Designing a minibinder against HPPK

The target was 2-amino-4-hydroxy-6-hydroxymethyldihydropteridine pyrophosphokinase (HPPK), an enzyme of folate biosynthesis. The site spanned one helix and the neighbouring strands and loops, where hydrophobic side chains lay among arginines and acidic residues.

Target sequence: MNRVWLAVGSNLAAPLLQVQAALDALAKLPQTRLVATSSFWRTPPYGPADQPDYLNAAVALDSELTPEALLNHTQRIELEQGRVRKDHRWGPRTLDLDIMLFGNQTLNTPRLIVPHYDIHNRAFMLVPLLEIAPDITFPDGRRASDMLARLDSGAIQPW

Starting binder, 64 residues: MTKQEYLDIYELRHDLRKALFEIMFGEYLEEHGLEETLNMTDEQFDEFRERLDARVEEELAKRQ

This is the structural model for those sequences.
Amino acid sequence: MNRVWLAVGSNLAAPLLQVQAALDALAKLPQTRLVATSSFWRTPPYGPADQPDYLNAAVALDSELTPEALLNHTQRIELEQGRVRKDHRWGPRTLDLDIMLFGNQTLNTPRLIVPHYDIHNRAFMLVPLLEIAPDITFPDGRRASDMLARLDSGAIQPW
Amino acid sequence: MTKQEYLDIYELRHDLRKALFEIMFGEYLEEHGLEETLNMTDEQFDEFRERLDARVEEELAKRQ
């Protein structure tokens, strides 16, 4: 049984509904229990400025799945949530699920780097994470609170 | 390879996977229709993902 921390993001049509559906799907995963969910946060887009704001959250799971098995499930949830329209046309991606931490493991494979490779630069991951895990440390001893202190998080607001 | 080079390749692989995922899933939907696509078995989805990953590595190799 490993504690897993996921980042959840959505910035397209009805992001609240997309994130809620993702939480429901995560709670139904085999060998997995949803333990905690952060508040929902509004974050300006990281890329091109003409995109809608993101809804960001963090989720804690307790899971017996392997990191790759969990990744397979989260990728499928991303695929299925809100992407297929009733008129059979493919829609843009509406949901991102990223593994931030997986127990105390360090993984470096082509499919998966754990802890998340860029989390130290991503206030939109750290703010919701620190809400539900204010004292969290990484396998290498770094504290998420120290990472956030080096970033500008002033644009991140409650949803 | 340096740590930074590995991370740059990882990020590129991640971006390629996202882009190719969009393309290949759209192709799957057009070929199989909505109902079959929403009801892929775990085995069918794993096969799709393995094809995606192979195509990602092929595209990554072109950029090396």
């Amino acid at each position: 049984m490993n504690r897993v921390w996921l980042a959840v993001g959505s910035n397209l049509a009805a992001p609240l509904l997309q994130v809620q559906a993702a939480l429901d799907a995560l709670a139904k995963l085999p060998q997995t229990r949803l333990v905690a969910t952060s508040s929902f946060w509004r974050t300006p887009p990281y890329g091109p400025a003409d995109q809608p704001d993101y809804l960001n959250a963090a989720v804690a799971l307790d899971s017996e799945l392997t990191p790759e098995a969990l990744l397979n499930h989260t990728q499928r949830i991303e695929l299925e949530q809100g992407r297929v329209r009733k008129d059979h046309r493919w829609g843009p991606r509406t949901l991102d699920l990223d593994i931030m931490l997986f127990g105390n493991q360090t993984l470096n494979t082509p499919r998966l780097i754990v802890p998340h490779y860029d989390i130290h630069n991503r206030a939109f991951m750290l703010v919701p994470l620190l809400e539900i895990a204010p004292d969290i440390t990484f396998p290498d001893g770094r504290r998420a609170s120290d990472m956030l202190a080096r970033l500008d998080s002033g644009a991140i607001q409650p949803w | 390879m340096t740590k930074q080079e590995y991370l740059d390749i990882y990020e590129l692989r991640h971006d390629l996977r996202k882009a190719l995922f969009e393309i290949m899933f759209g192709e799957y939907l057009e070929e199989h229709g909505l109902e079959e696509t929403l009801n892929m078995t775990d085995e069918q989805f794993d096969e799709f993902r393995e094809r995606l990953d192979a195509r990602v590595e092929e595209e990554l190799a072109k950029r090396q």

The binder met the target with two helices and the loop between them. All structures and shifts in binding described here were computed, and none was checked by experiment.

The first variant, Glu22Asp, shortened an acid in the binder's first helix that formed a salt bridge with target Arg83. It was predicted to strengthen binding and became the working design. Aspartate paired with both Arg83 and Arg93 of the target, so the shorter side chain may have placed its charge better between them.

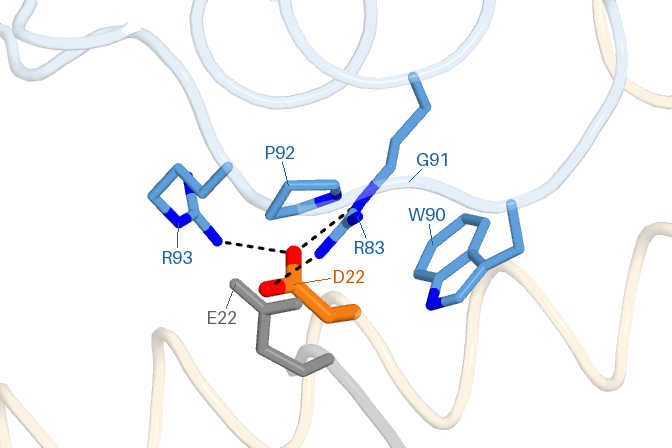
Glu22Asp is shown near target Arg83 and Arg93, with the old side chain gray, the new one orange and target residues blue. The close-ups each come from a single predicted structure, whose polar contacts are dashed; the description keeps to bonds found in a majority of the models.

Tyr6Trp + Arg13Ser replaced a tyrosine that lay against and hydrogen-bonded to target Asn108, and an arginine resting on target Pro110. The predicted loss was large, and the pair was dropped. No reliable bound arrangement emerged, leaving it unclear whether the bulkier ring, the missing arginine or both were responsible.

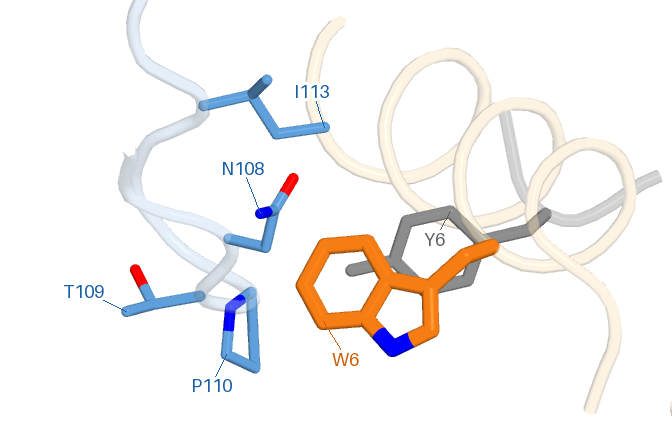
Tyr6Trp is shown with target Asn108, Thr109, Pro110 and Ile113.

Tyr10Asn removed a ring that contacted target Pro110, Leu112, Ile113 and Tyr117 and hydrogen-bonded to the Ile113 backbone. The variant ranked about level and was not kept. The binder shifted, and the asparagine bonded to target Asn108 and the Thr109 backbone. New hydrogen bonds here and elsewhere may have offset the lost packing.

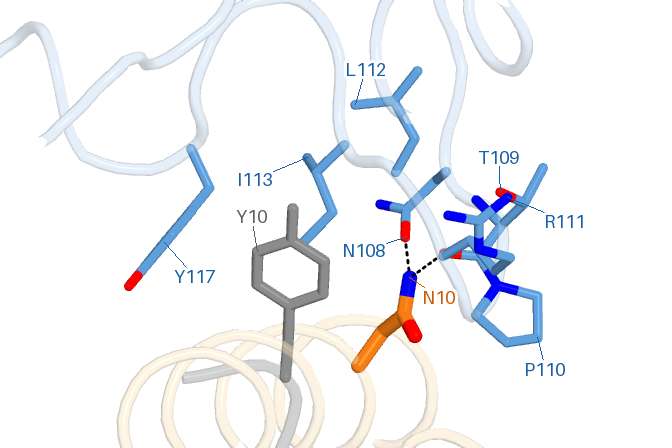
Tyr10Asn appears beside target Asn108 through Ile113 and Tyr117.

In Phe21Gln + Ile23Glu, two hydrophobic residues of the first helix became polar. The phenylalanine had touched target Leu79, while the isoleucine had no stable partner. The modelled interface improved greatly, and both changes were carried forward. Glutamine still lay against Leu79, which binder Phe48 now reached too, and binder Glu11 gained a hydrogen bond to target Tyr117. Removing the ring may have let the helices settle better, although neither change was tested alone.

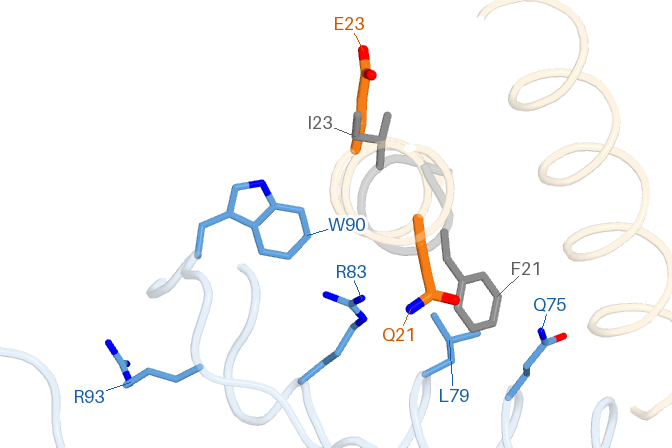
Phe21Gln + Ile23Glu is shown with target Gln75, Leu79 and Arg83.

Asp22Tyr + Phe25Glu exchanged the acid paired with target Arg83 and a ring contacting target Leu79, Arg83 and Trp90. This was expected to reduce affinity, so the working design stood. The tyrosine lay against target Trp90 and Gly91 and bonded to the Trp90 backbone, while the glutamate touched Leu79 and Trp90. Possible costs were the lost salt bridge and a charge placed beside hydrophobic groups.

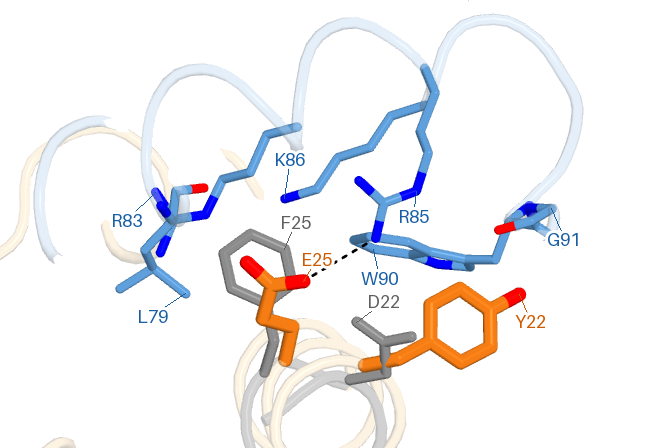
Asp22Tyr + Phe25Glu is drawn with target Leu79, Arg83, Trp90 and Gly91.

Asp53Tyr, in the binder's second helix, replaced an acid that only grazed target Arg111. The result was a predicted gain, and the change was kept. Tyrosine lay along Arg111 and hydrogen-bonded to both it and target Gln75, while binder Arg17 traded a hydrogen bond with Gln75 for a salt bridge with target Glu78. The longer side chain probably helped by offering the target arginine both a flat surface and a hydroxyl.

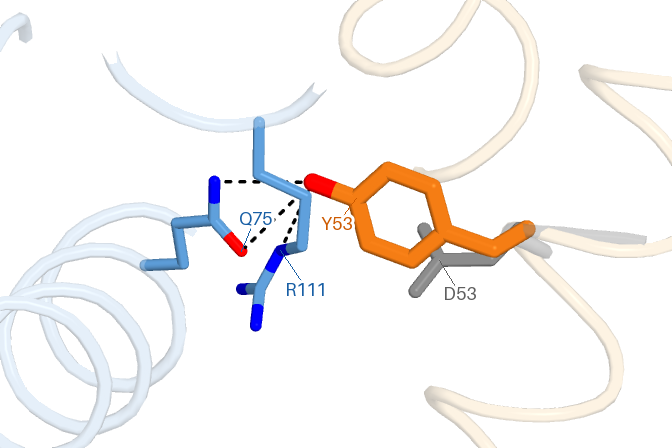
Asp53Tyr is shown with target Gln75 and Arg111.

Phe25Val + Leu38Glu altered the ring against target Leu79, Arg83 and Trp90, along with a binder loop leucine that also touched Trp90. The variant ranked higher and became the working design. Valine retained only the Leu79 contact, the glutamate met target Glu80, and binder Thr37 settled against both. Several Trp90 contacts and the salt bridge from binder Asp22 to Arg83 disappeared. A closer fit to the target helix may have outweighed those losses, but the credit belonged to the pair.

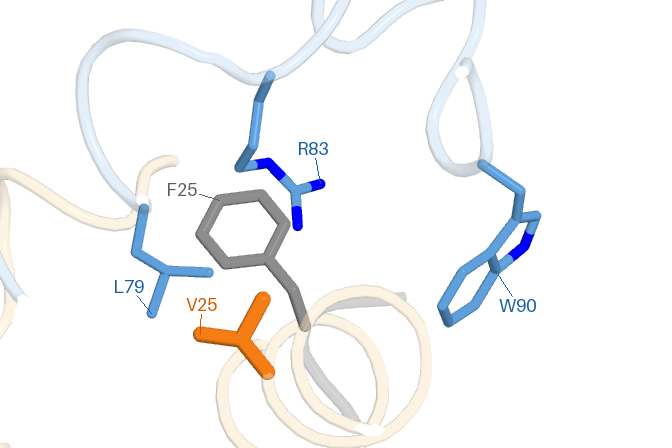
Phe25Val appears with target Leu79, Arg83 and Trp90.

Gln21His changed the glutamine lying against target Leu79. It was predicted to weaken binding sharply and was discarded. Histidine still touched Leu79, and binder Val25 added a contact with target Val84, so the contacts did not explain the result. Together with the earlier replacement of phenylalanine, it suggested that a flexible amide suited this position better than a rigid ring.

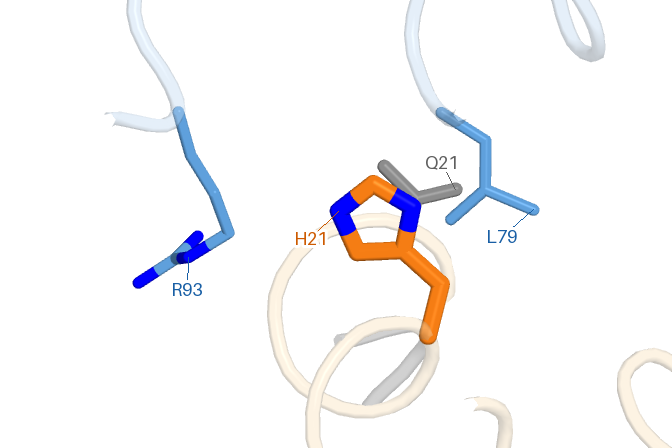
Gln21His is shown with target Leu79 and Arg93.

Arg17Asn + Arg49Thr removed an arginine from each binder helix. The first had contacted target Gln75 and paired with Glu78; the second had hydrogen-bonded to target Asn72, close to the like charge of Arg111. The modelled interface deteriorated badly, and neither change was kept. Asparagine scarcely reached Gln75 and threonine found no lasting partner, suggesting that lost reach cost more than any relief from repulsion.

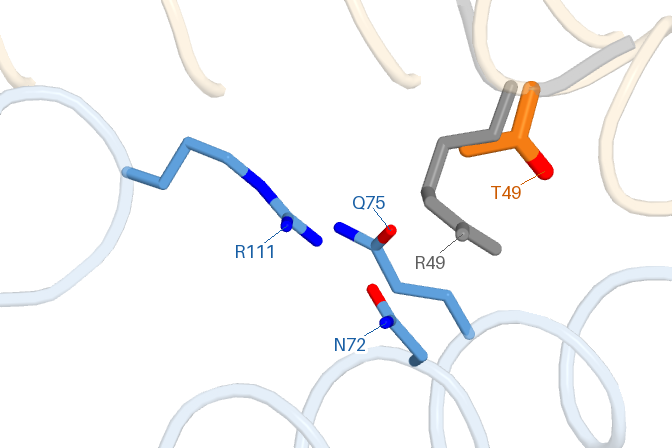
Arg49Thr is drawn with target Asn72, Gln75 and Arg111.

Arg17Asn + Lys18Leu again removed the arginine at target Gln75 and Glu78, now with the lysine paired to target Asp96. A predicted loss followed, and the pair was set aside. Asparagine only brushed Gln75, and leucine made no consistent contact. Both salt bridges were gone, plausibly leaving this acidic patch without a complementary charge.

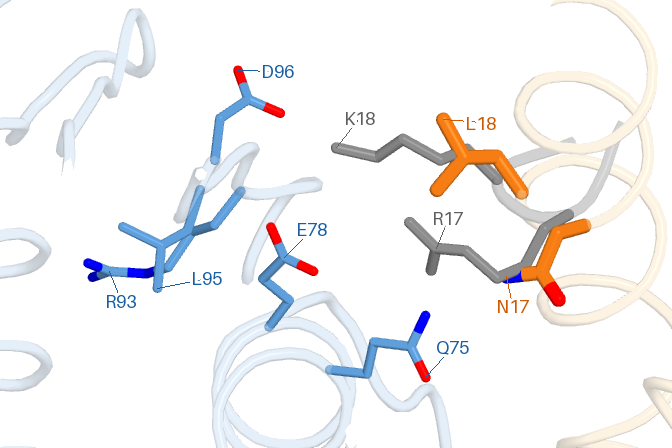
Arg17Asn + Lys18Leu is shown with target Gln75, Glu78 and Asp96.

Glu11Val replaced a first-helix acid that touched and hydrogen-bonded to target Tyr117. Predicted binding was essentially unchanged, and glutamate stayed. Valine preserved the contact with the ring, so the hydrogen bond appeared dispensable. The salt bridge from binder Arg17 to target Glu78 also vanished without evident net cost.

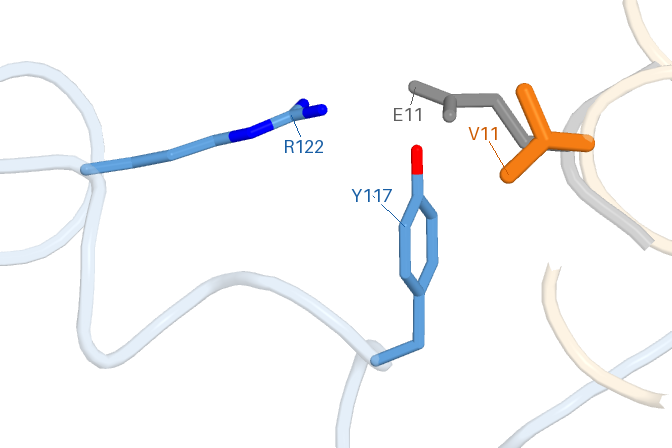
Glu11Val appears with target Tyr117 and Arg122.

Asp22Glu + Val25Phe restored two starting residues. By now the aspartate only skimmed target Leu79 and Arg83, while the valine rested on Leu79. The variant ranked lower and was dropped. Glutamate hardly reached target Arg93, and phenylalanine contacted Leu79 and Arg83, but binder Thr37 and Glu38 lost their hold on the target helix. The larger side chains may have displaced the binder loop.

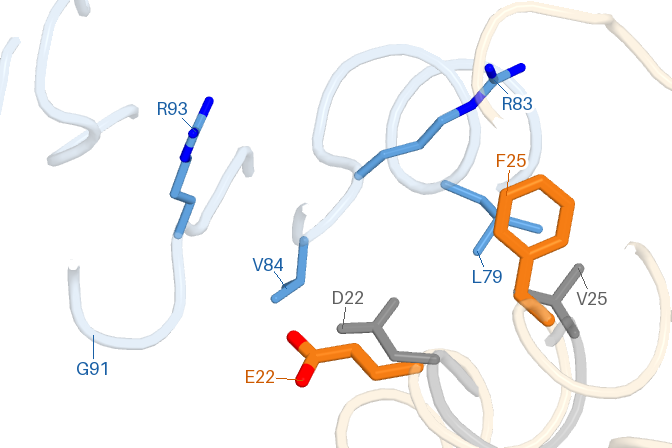
Asp22Glu + Val25Phe is shown with target Leu79, Arg83 and Arg93.

Arg17Asn + Gly26Asn changed the arginine at target Gln75 and Glu78 and a first-helix glycine with no regular partner. The pair was expected to reduce affinity and was not adopted. Binder Asn26 hydrogen-bonded to target Arg83, but Asn17 held no contact. Arg17Asn had now appeared in three predicted losses, making it the likely cause, though it was never isolated.

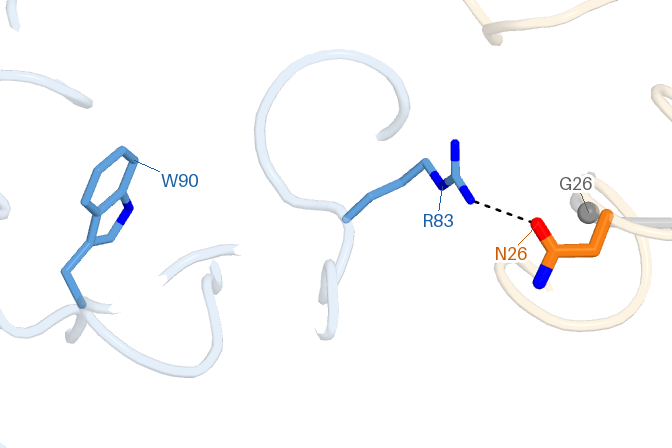
Gly26Asn is drawn with target Arg83 and Trp90.

Tyr10His + Gly26Ile altered that same glycine and the tyrosine spread across target Pro110 through Ile113 and Tyr117. The modelled interface was about as good as before, and the working design stood. Histidine kept much of the packing and bonded to the Pro110 backbone, while isoleucine reached target Trp90. Either both changes were tolerated or their effects cancelled.

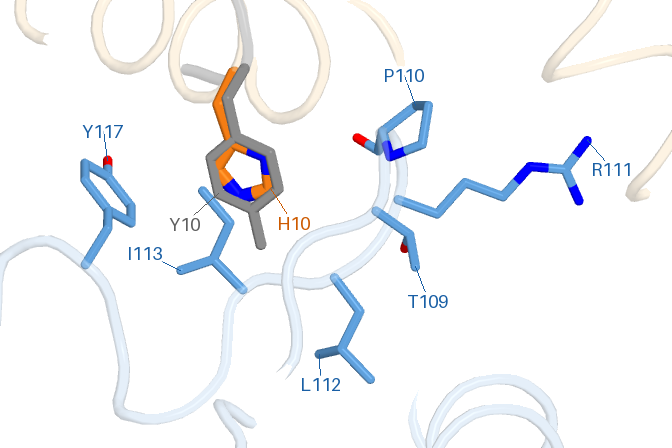
Tyr10His is shown with target Thr109 through Ile113 and Tyr117.

Lys18Arg exchanged the lysine paired with target Asp96 for another positive residue. Expected affinity hardly moved, so lysine remained. Arginine formed salt bridges with target Glu78, Asp96 and Asp98. The extra pairings may have brought little because charged groups must give up favorable interactions with water to form them.

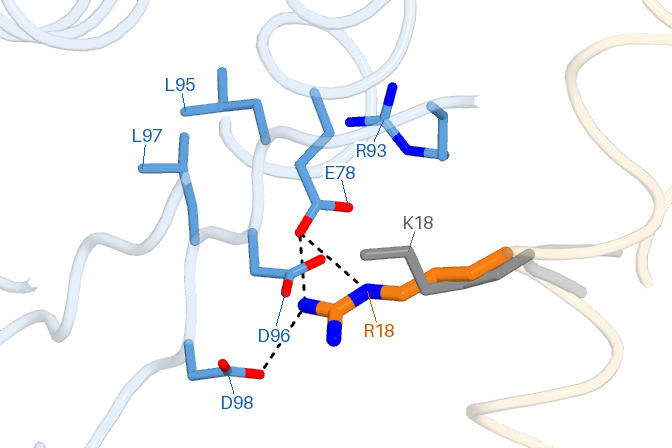
Lys18Arg appears with target Glu78, Asp96 and Asp98.

Glu36Lys reversed the charge of a binder loop residue that had no persistent target contact. It ranked alongside the working design and was not taken up. Lysine found no partner either, consistent with a side chain outside the interface.

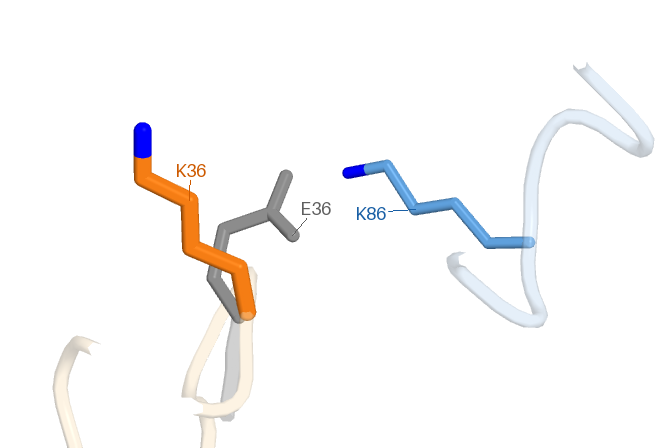
Glu36Lys is shown with target Lys86.

Lys18Leu + Glu23Gly removed the lysine paired with target Asp96 and a glutamate with no settled partner. There was no clear predicted gain or loss, and neither change was kept. Leucine just brushed target Arg93, and glycine remained unengaged. Binder Arg17 lost its salt bridge, while binder Arg49 gained one with target Glu68. The lysine therefore seemed replaceable, pointing again to Arg17Asn as the costly part of Arg17Asn + Lys18Leu.

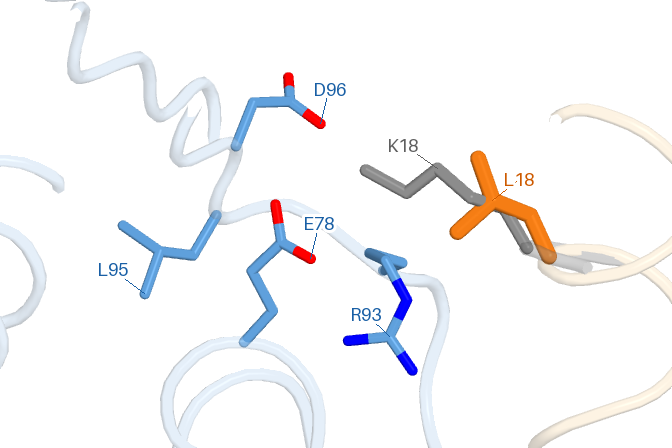
Lys18Leu is drawn with target Glu78, Arg93 and Asp96.

Tyr6Leu + Asp42Arg replaced the tyrosine bonded to target Asn108 and a second-helix acid paired with target Arg76. It was predicted to weaken binding and was discarded. Leucine had no lasting contact, the new arginine sat against the like charge of Arg76, and the backbone of binder Met40 lost its hydrogen bond to that residue. Repulsion and the missing tyrosine could each have contributed.

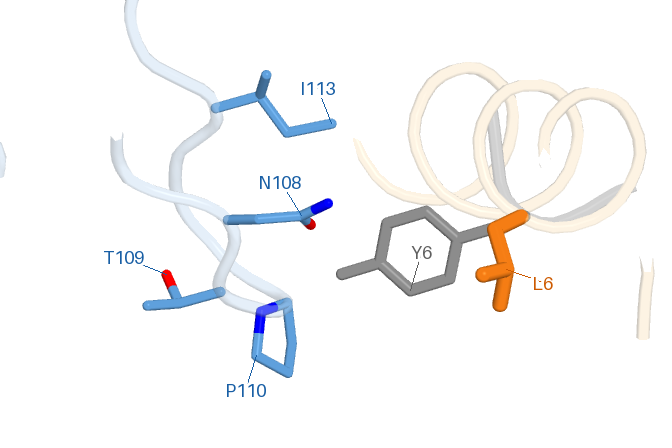
Tyr6Leu is shown with target Asn108, Thr109, Pro110 and Ile113.

The best design overall carried Phe21Gln + Glu22Asp + Ile23Glu + Phe25Val + Leu38Glu + Asp53Tyr. It ranked far higher than the start, and its interface was predicted with confidence.

Final sequence: MTKQEYLDIYELRHDLRKALQDEMVGEYLEEHGLEETENMTDEQFDEFRERLYARVEEELAKRQ

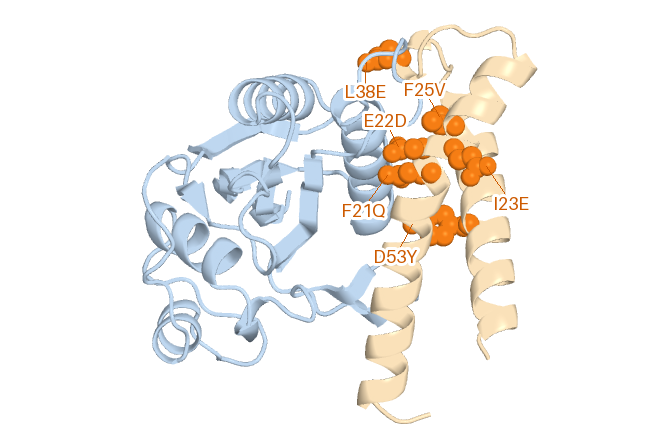
The whole final complex is shown with the target pale blue, the binder pale orange and side chains that differ from the start as orange spheres.

Taken together, the predictions favored a binder fitted closely around Leu79 of the target helix, with glutamine at binder position 21, aspartate at 22 and valine at 25, supported by Thr37, Glu38 and Phe48. They also favored tyrosine at 53 to span target Gln75 and Arg111. Evidence from paired changes supported arginine at 17 beside target Gln75, although its salt bridge was dispensable, and more tentatively arginine at 49 by target Asn72, tyrosine at 6 by target Asn108 and an acid at 42 facing target Arg76.

Binder Tyr10 covered a broad patch, yet variants at positions 10, 11, 18, 23, 26 and 36 could be made with little predicted effect. The predictions argued against a ring at 21 and, less directly, against enlarging 22 and 25 together, shortening 17 or placing a positive charge opposite target Arg76. They favored a good fit along the target helix over extra salt bridges or more contact with target Trp90.